The target is a YdhG-like domain-containing protein from Microbacteriaceae. Its site spans part of a helix, several strands and the neighbouring loops, and the binder is a nanobody of 121 residues.

Target sequence: MTRAEVDRYLSELDHPQAGTLAELCAIVRAADPRVQETIKWNAPSFFIAEHFATTGLSPRGQLRLVLHTGAKKLSEPLVVTVAGADGLLEWKGTDRAVVIVRDAEQLEGIREALGGVLRQWIAQTQPAP

Starting nanobody: QVQLVESGGGMVQPGGSLRLSCAASGFTFGDYGMSWVRRAPGKGPEWVSYINAFGIVTDYADSVKGRFTISRDNAKNTLYLQMNSLKPEDTALYYCARHNALARPDGFDIWGQGTQVTVSS

Folding the sequences together gives this model.
């Protein structure tokens, strides 16, 4: 159902980075068996209890993954800490970070590190199983 | 009533600056990517700049890169375009536009009426 929304989005997308975006979505989906997806904020976005990762694809093909803590602004922002992510994250405060994705080759090269980042983010932002 | 209302246009000499604003109402502004699009005299629409719903991912047409800065304030439901080092070729009617779910240069579903920018000696 929500996977179908994302699949439709990707199939209708006329963009040079559509394939890379599809691969990025697959990496996020695989980070935890509880991960669900939908279209939110004009893009594929991923949640368990709250949204934690949302893709960003500009008209000219700038692809980013935004890691965040959900739609609601918390009265006190979380402090998320991530180990083993040398150079992957551009921090936008204590509870938001951006992963820059240039192309499919670079994305494959960071696949494992990104998976580790996602698991750490999930552990700190979502309820325990 | 879904609306986008642009303001801040005017006349300026080459090398000058202007800041455009776009006030949004009737929808959840923070859920949508937004763009500035311009229409020069006798020409069709030209995409200028994009910003995602979070205000983090931005992009620019080559002709304005380094001179224009797009931003948004989701708490005020407002989109901005800071235009520096203006040139006569920037003369156009500037529209703010809301993206539909497809992130394409022509994937807009709501437009404003535009604000005129004129760059002349």
């Amino acid at each position: 159902m929500t996977r179908a929304e994302v699949d439709r989005y990707l199939s209708e997308l006329d963009h040079p980075q559509a394939g890379t975006l599809a691969e990025l979505c697959a990496i996020v989906r695989a980070a935890d068996p509880r991960v669900q997806e939908t279209i939110k904020w004009n893009a594929p976005s991923f949640f368990i209890a709250e949204h934690f990762a949302t893709t960003g694809l500009s008209p000219r093909g700038q692809l980013r993954l935004v890691l965040h803590t959900g739609a609601k602004k918390l009265s006190e922002p979380l402090v998320v800490t991530v180990a083993g992510a040398d150079g992957l994250l551009e921090w936008k405060g204590t509870d938001r970070a951006v992963v820059i994705v240039r192309d499919a080759e670079q994305l494959e090269g960071i696949r494992e590190a990104l998976g580790g980042v996602l698991r750490q983010w999930i552990a700190q932002t979502q309820p325990a199983p | 009533q879904v609306q986008l209302v642009e303001s801040g246009g005017g006349m300026v000499q080459p090398g000058g600056s202007l800041r455009l604003s776009c006030a949004a109402s009737g929808f959840t502004f923070g859920d949508y990517g937004m763009s500035w699009v311009r229409r020069a005299p006798g020409k069709g629409p030209e995409w200028v700049s994009y910003i995602n719903a979070f205000g983090i991912v931005t992009d620019y047409a080559d002709s304005v890169k380094g001179r224009f800065t797009i931003s948004r304030d989701n708490a005020k439901n407002t989109l901005y375009l800071q235009m520096n080092s203006l040139k006569p070729e920037d003369t156009a009617l500037y529209y703010c536009a809301r993206h539909n779910a497809l992130a394409r240069p022509d994937g807009f579903d709501i437009w404003g009426q535009g604000t005129q920018v004129t760059v002349s000696s």

None of these binders has been made or tested, so structures and outcomes alike are predictions. Numbering is sequential along each chain and follows no antibody scheme. Each candidate is built on and compared with the current lead, initially the starting nanobody, and its substitutions carry forward only if it becomes the lead.

## Candidate 1

Is D31S/F54A/D59Y predicted to enhance affinity, reduce it or be neutral?

It is predicted to reduce it, and no reliable binding pose emerges. In the lead, binder Phe54 rests against target Trp41, Thr54, His68 and Arg96, binder Asp59 hydrogen-bonds to target Ser58 and the Arg60 backbone, and binder Asp31 is peripheral. Losing the ring or the hydrogen bonds could explain the result.

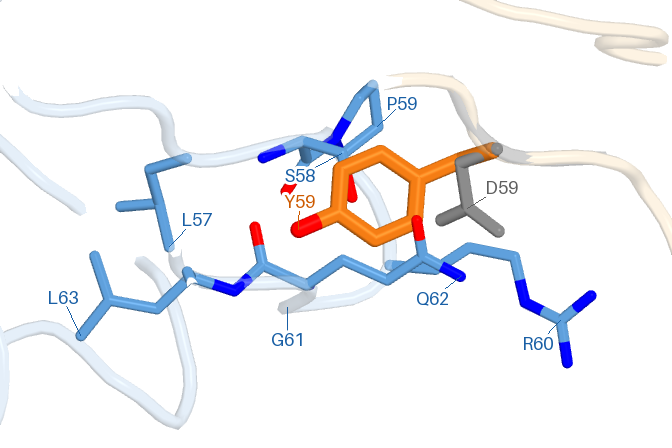
D59Y is laid onto the lead's pose near target Ser58 and Arg60, with the old side chain gray, the new one orange and target residues blue. In every panel, a dashed line is a polar contact in that particular model; the text counts only contacts that most of the models share.

## Candidate 2

If we make D59G/A101G/L102V, do we lose affinity?

Yes, predicted affinity falls. Glycine removes the hydrogen-bonding side chain of binder Asp59, while binder Ala101 and Leu102 only graze the target to begin with. The glycines may also loosen the backbone, but the pose is too uncertain to tell.

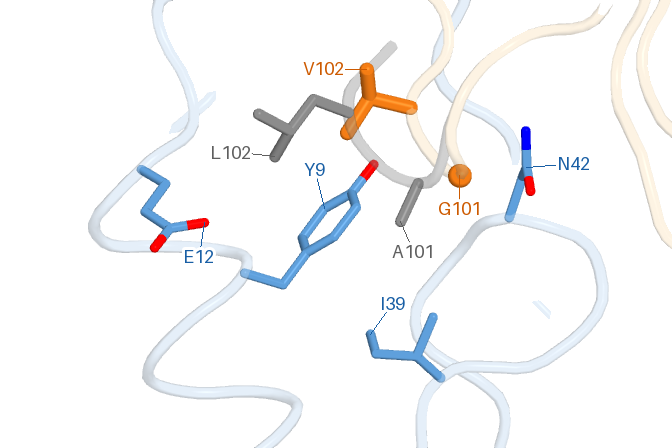
L102V and A101G are overlaid on the lead's pose beside target Tyr9, Glu12, Ile39 and Asn42.

## Candidate 3

Could you say whether A53S/A101P is favourable for binding?

It is predicted to be unfavourable. Binder Ala53 lies against target Trp41, where a polar serine may fit less well, and proline restricts the binder's CDR3 loop. Without a dependable pose, neither can be singled out.

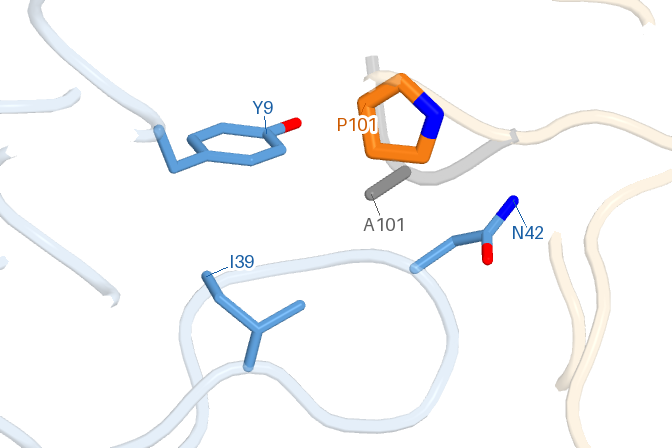
A101P is overlaid on the lead's pose near target Tyr9, Ile39 and Asn42.

## Candidate 4

Does the I56V/A101V variant hold onto the target as well as before?

Yes, and it is predicted to hold far better. Binder Ile56 meets only target Lys92, whereas Val56 also reaches target Val66 and Arg96. Binder Ala101 skims target Ile39 and Asn42, whereas Val101 settles against target Leu13, His15 and Leu57.

Better burial of nonpolar surface probably outweighs a lost hydrogen bond between binder Asp59 and target Ser58, though each valine's share is unknown. This becomes the current lead.

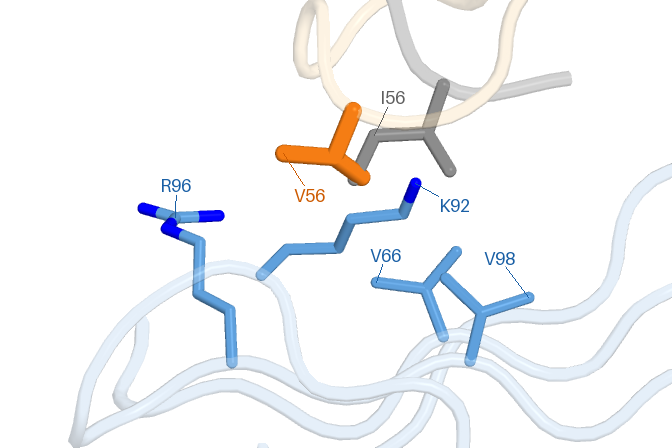
I56V is shown with target Val66, Lys92, Arg96 and Val98.

## Candidate 5

Is V57W/N100D affinity-enhancing, affinity-reducing or neutral?

It is modelled as affinity-reducing. Binder Val57 sits against target Arg64 and Val98; tryptophan spreads over target Gly56, Leu57, Ser58 and Gln62 but leaves Val98. Binder Asn100 hydrogen-bonds to target Asn42, which aspartate does only through backbone. Either the bulk or the new charge may be costly.

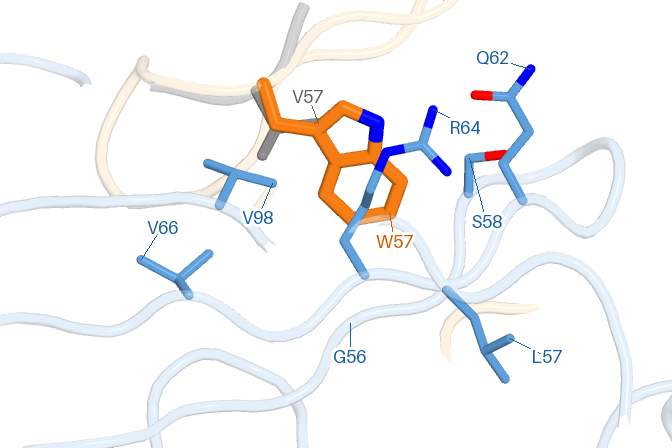
V57W is shown with target Leu57, Ser58, Gln62, Arg64 and Val98.

## Candidate 6

If we make G30W/Y50I/A53Y, do we lose affinity?

Yes, computed affinity falls sharply, with no clear pose. Isoleucine removes the binder Tyr50 ring from target Ser58 and Pro59. Binder positions 30 and 53 both lie near target Trp41, so large aromatics there may crowd it.

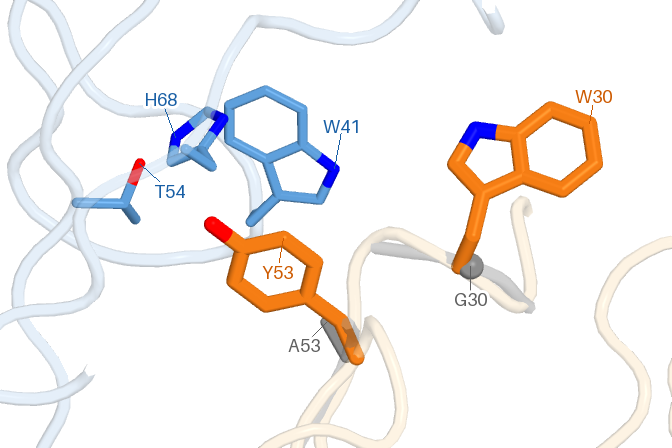
A53Y and G30W are overlaid on the lead's pose near target Trp41, Thr54 and His68.

## Candidate 7

Is D31M/V101I/L102H a favourable change?

No, it is predicted to be strongly unfavourable. In the lead, binder Val101 and Leu102 both cover target Leu13, and Leu102 also meets target Tyr9 and Glu12, while binder Asp31 makes little contact. A polar histidine may suit that patch poorly, but no trustworthy pose confirms this.

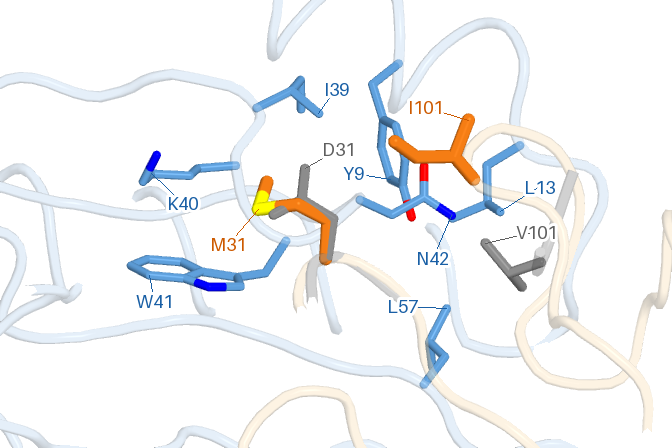
V101I and D31M are overlaid on the lead's pose near target Leu13, Trp41, Asn42 and Leu57.

## Candidate 8

Does H99Y/V101P hold onto the target as well as the current lead?

Yes, and it is expected to hold better. Binder Tyr99 keeps histidine's packing against target Ser58 and Pro59 and adds a hydrogen bond to the Ser58 backbone. Binder Pro101 makes only light contact, but binder Arg104 gains a salt bridge to target Asp14 and a hydrogen bond to the backbone of target Glu12. These polar gains may outweigh the lost valine packing. This becomes the current lead.

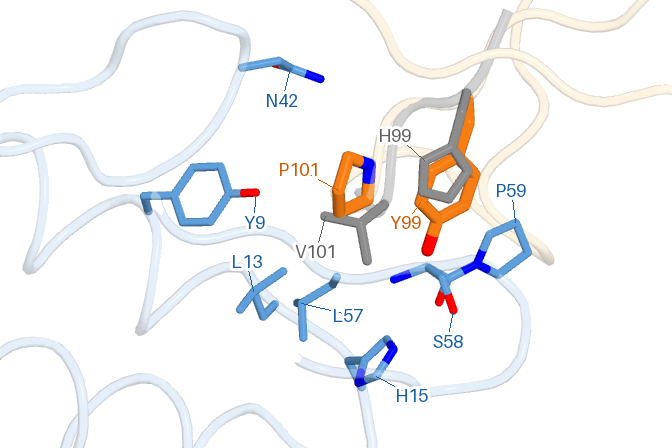
H99Y and V101P are shown with target Leu13, Leu57, Ser58 and Pro59.

## Candidate 9

Does N52F/Y99I/P101Q enhance affinity, reduce it or leave it unchanged?

It greatly reduces predicted affinity. Binder Ile99 keeps target Pro59 but loses Ser58. Binder Phe52 gains packing against target Thr54 and Val66, yet binder Phe54 and Val56 respectively lose those partners, suggesting competition for space. Binder Gln101 hydrogen-bonds to target Tyr9 and the Leu57 backbone, which may not repay burying its amide.

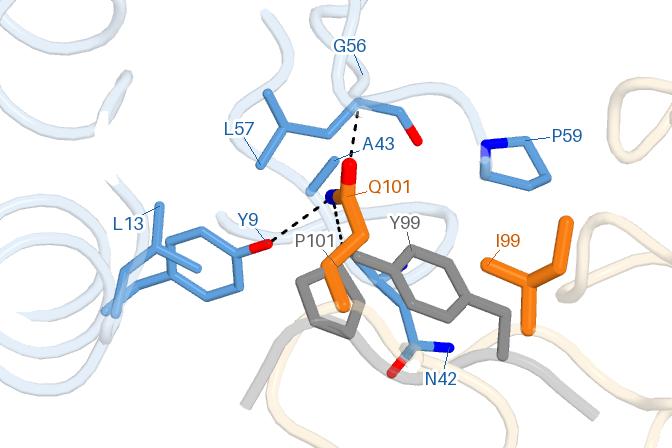
P101Q and Y99I are shown with target Tyr9, Leu57 and Pro59.

## Candidate 10

If we make N52D/P101V/R104K, do we lose affinity?

No, we are predicted to gain it. Binder Val101 again covers target Leu13 and Leu57, and binder Lys104 keeps the salt bridge to target Asp14. Binder Asp52 only brushes target Arg64, although their charges are complementary, while binder Tyr50 now packs against and hydrogen-bonds to that arginine. Together these seem to offset the lost bonds to the backbone of target Glu12 and Ser58. This becomes the current lead.

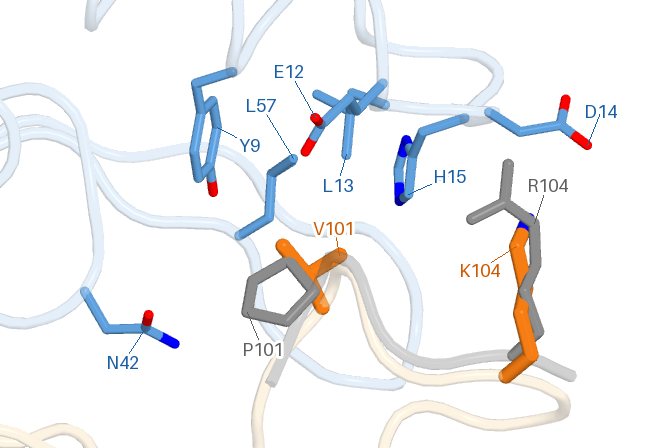
P101V and R104K are shown with target Glu12, Leu13, Asp14 and Leu57.

## Candidate 11

Would G30R/V57I be favourable for binding?

No, it is computed to be unfavourable. Binder Arg30, like glycine, hardly reaches target Trp41, and binder Ile57 keeps valine's partners, target Arg64 and Val98. Target Arg64 gains a salt bridge with binder Asp52 but loses packing with binder Tyr50. These contacts do not clearly explain the decline.

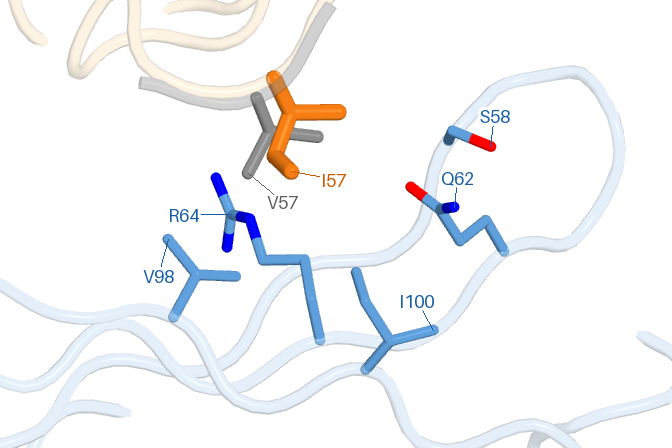
V57I is shown with target Ser58, Gln62, Arg64 and Val98.

## Candidate 12

Does the F54Y/N100T variant still hold on as well?

No, it is predicted to hold far less well. Binder Tyr54 gains a hydrogen bond to target His68 and contact with Arg96, but both it and binder Val56 leave target Val66. Binder Thr100 loses asparagine's hydrogen bond to target Asn42. Either loss could be responsible.

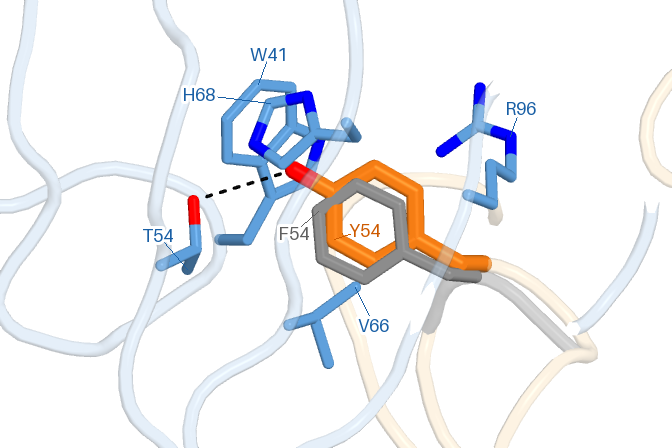
F54Y is shown with target Trp41, Val66, His68 and Arg96.

## Candidate 13

Should A53V/F54T be classed as affinity-enhancing, affinity-reducing or neutral?

It is strongly affinity-reducing in the prediction. Binder Val53 still meets target Trp41, but threonine gives up binder Phe54's packing against target Trp41, Thr54, Val66 and His68. Binder Val56 also loses target Val66. A small polar residue probably cannot fill the space the ring leaves.

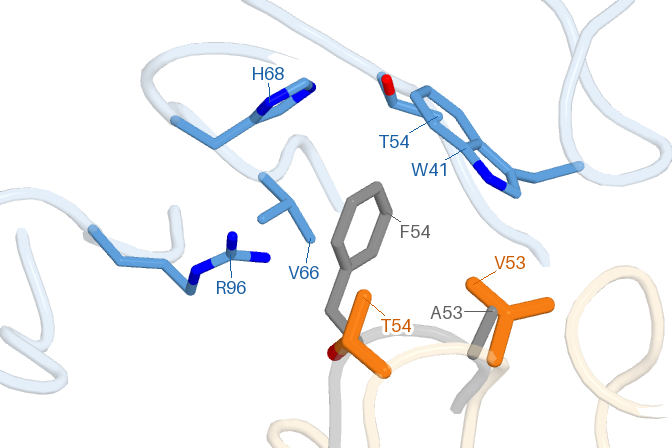
F54T and A53V are shown with target Trp41, Thr54, Val66 and His68.

## Candidate 14

If we make Y99W/V101I, do we lose affinity?

No, predicted affinity stays about the same. Binder Trp99 retains target Ser58 and Pro59 and hydrogen-bonds to the Leu57 backbone. Binder Ile101 adds target Tyr9 and His15 to valine's contacts. The larger pair appears tolerated without clear benefit, so the current lead stays.

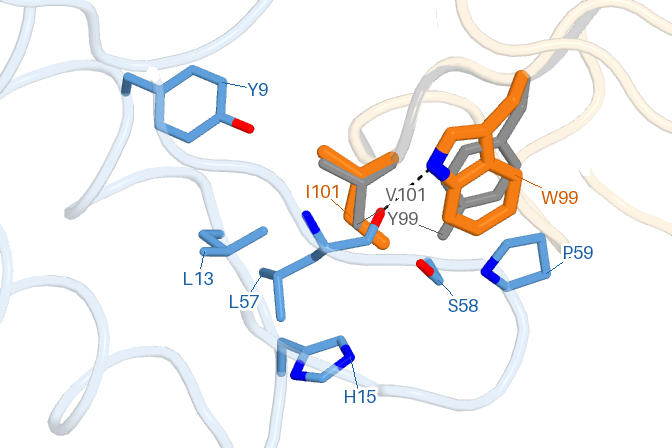
V101I and Y99W are shown with target Tyr9, Leu13, Leu57 and Pro59.

## Candidate 15

Could you say whether F54Y/V56A/L102G favours binding?

It is predicted to be highly unfavourable. Binder Tyr54 again hydrogen-bonds to target His68 but leaves target Thr54 and Val66. Binder Ala56 scarcely reaches target Val66, Lys92 and Val98, and binder Gly102 abandons target Tyr9, Glu12 and Leu13. New hydrogen bonds apparently cannot replace so much packing.

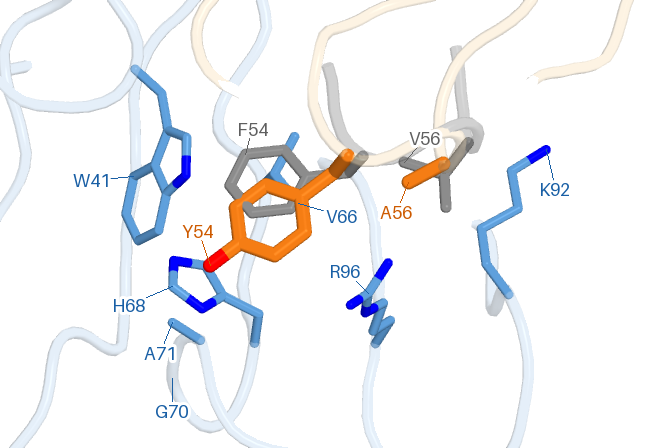
F54Y and V56A are shown with target Trp41, Val66, His68 and Lys92.

## Candidate 16

Does Y50F/F108L hold onto the target as well as before?

No, it is modelled to hold less well. Without its hydroxyl, binder residue 50 keeps target Ser58 and Pro59 but loses its hydrogen bond and packing with target Arg64, which pairs with binder Asp52 instead. Binder Leu108 loses phenylalanine's contact with target Pro59. Both substitutions may contribute.

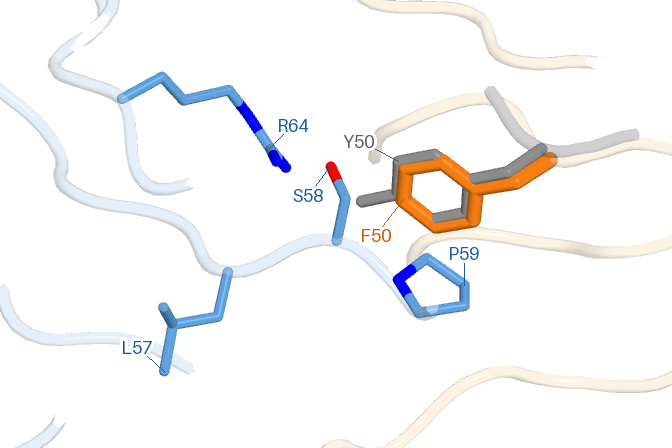
Y50F is shown with target Ser58, Pro59 and Arg64.

## Candidate 17

Is D59F/Y99E affinity-enhancing, affinity-reducing or neutral?

It is predicted to reduce affinity greatly. Binder Phe59 trades aspartate's salt bridge with target Arg60 for packing against target Gly61 and Gln62, and the backbone of binder Tyr60 loses its bond to that arginine. Binder Glu99 only skims target Ser58 and Pro59, where a carboxylate is probably a poor replacement for a ring.

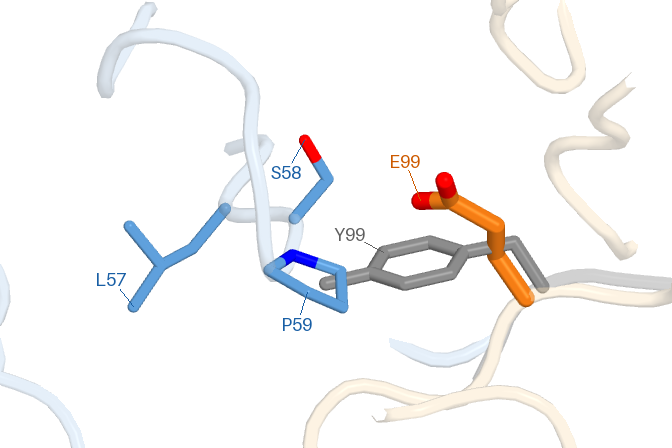
Y99E is shown with target Leu57, Ser58 and Pro59.

## The overall best

Candidate 10 is the best design, predicted to bind far better than the start and with a confidently modelled interface. It carries N52D/I56V/H99Y/A101V/R104K.

Final sequence: QVQLVESGGGMVQPGGSLRLSCAASGFTFGDYGMSWVRRAPGKGPEWVSYIDAFGVVTDYADSVKGRFTISRDNAKNTLYLQMNSLKPEDTALYYCARYNVLAKPDGFDIWGQGTQVTVSS

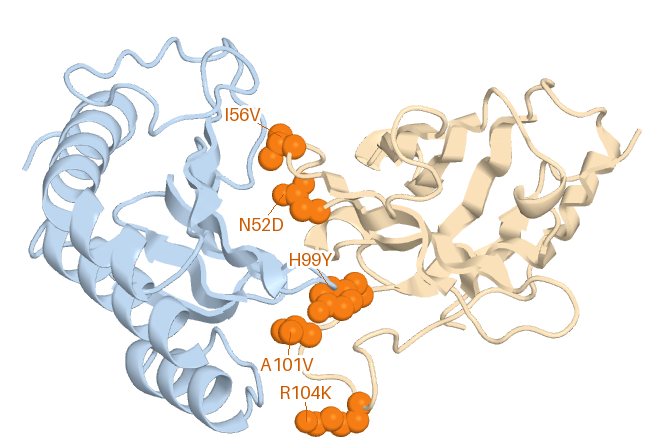
The final complex has the target in pale blue, the binder in pale orange and side chains that differ from the start as orange spheres.

## What this target wants

Because substitutions come in groups, preferences at single positions are inferences. In the binder's CDR2, the predictions favour Phe54 against target Trp41, Val66 and His68, compact valines at binder positions 56 and 57 beside target Val98, and binder Tyr50 bonding to target Arg64.

In CDR3, they favour aromatics at binder positions 99 and 108 around target Pro59, and aliphatic residues such as binder Val101 and Leu102 over target Leu13. The favoured polar pairs are binder Asp59 with target Arg60, binder Asn100 with target Asn42, and a positive charge at binder position 104 with target Asp14.

The predictions argue against trimming these packing side chains, replacing binder Phe54 even with tyrosine, placing a negative charge at binder position 99, or adding bulk at binder positions 30, 52, 53 and 57. They also caution against adding a hydrogen bond at the expense of binder Phe54 and Val56 packing against target Val66.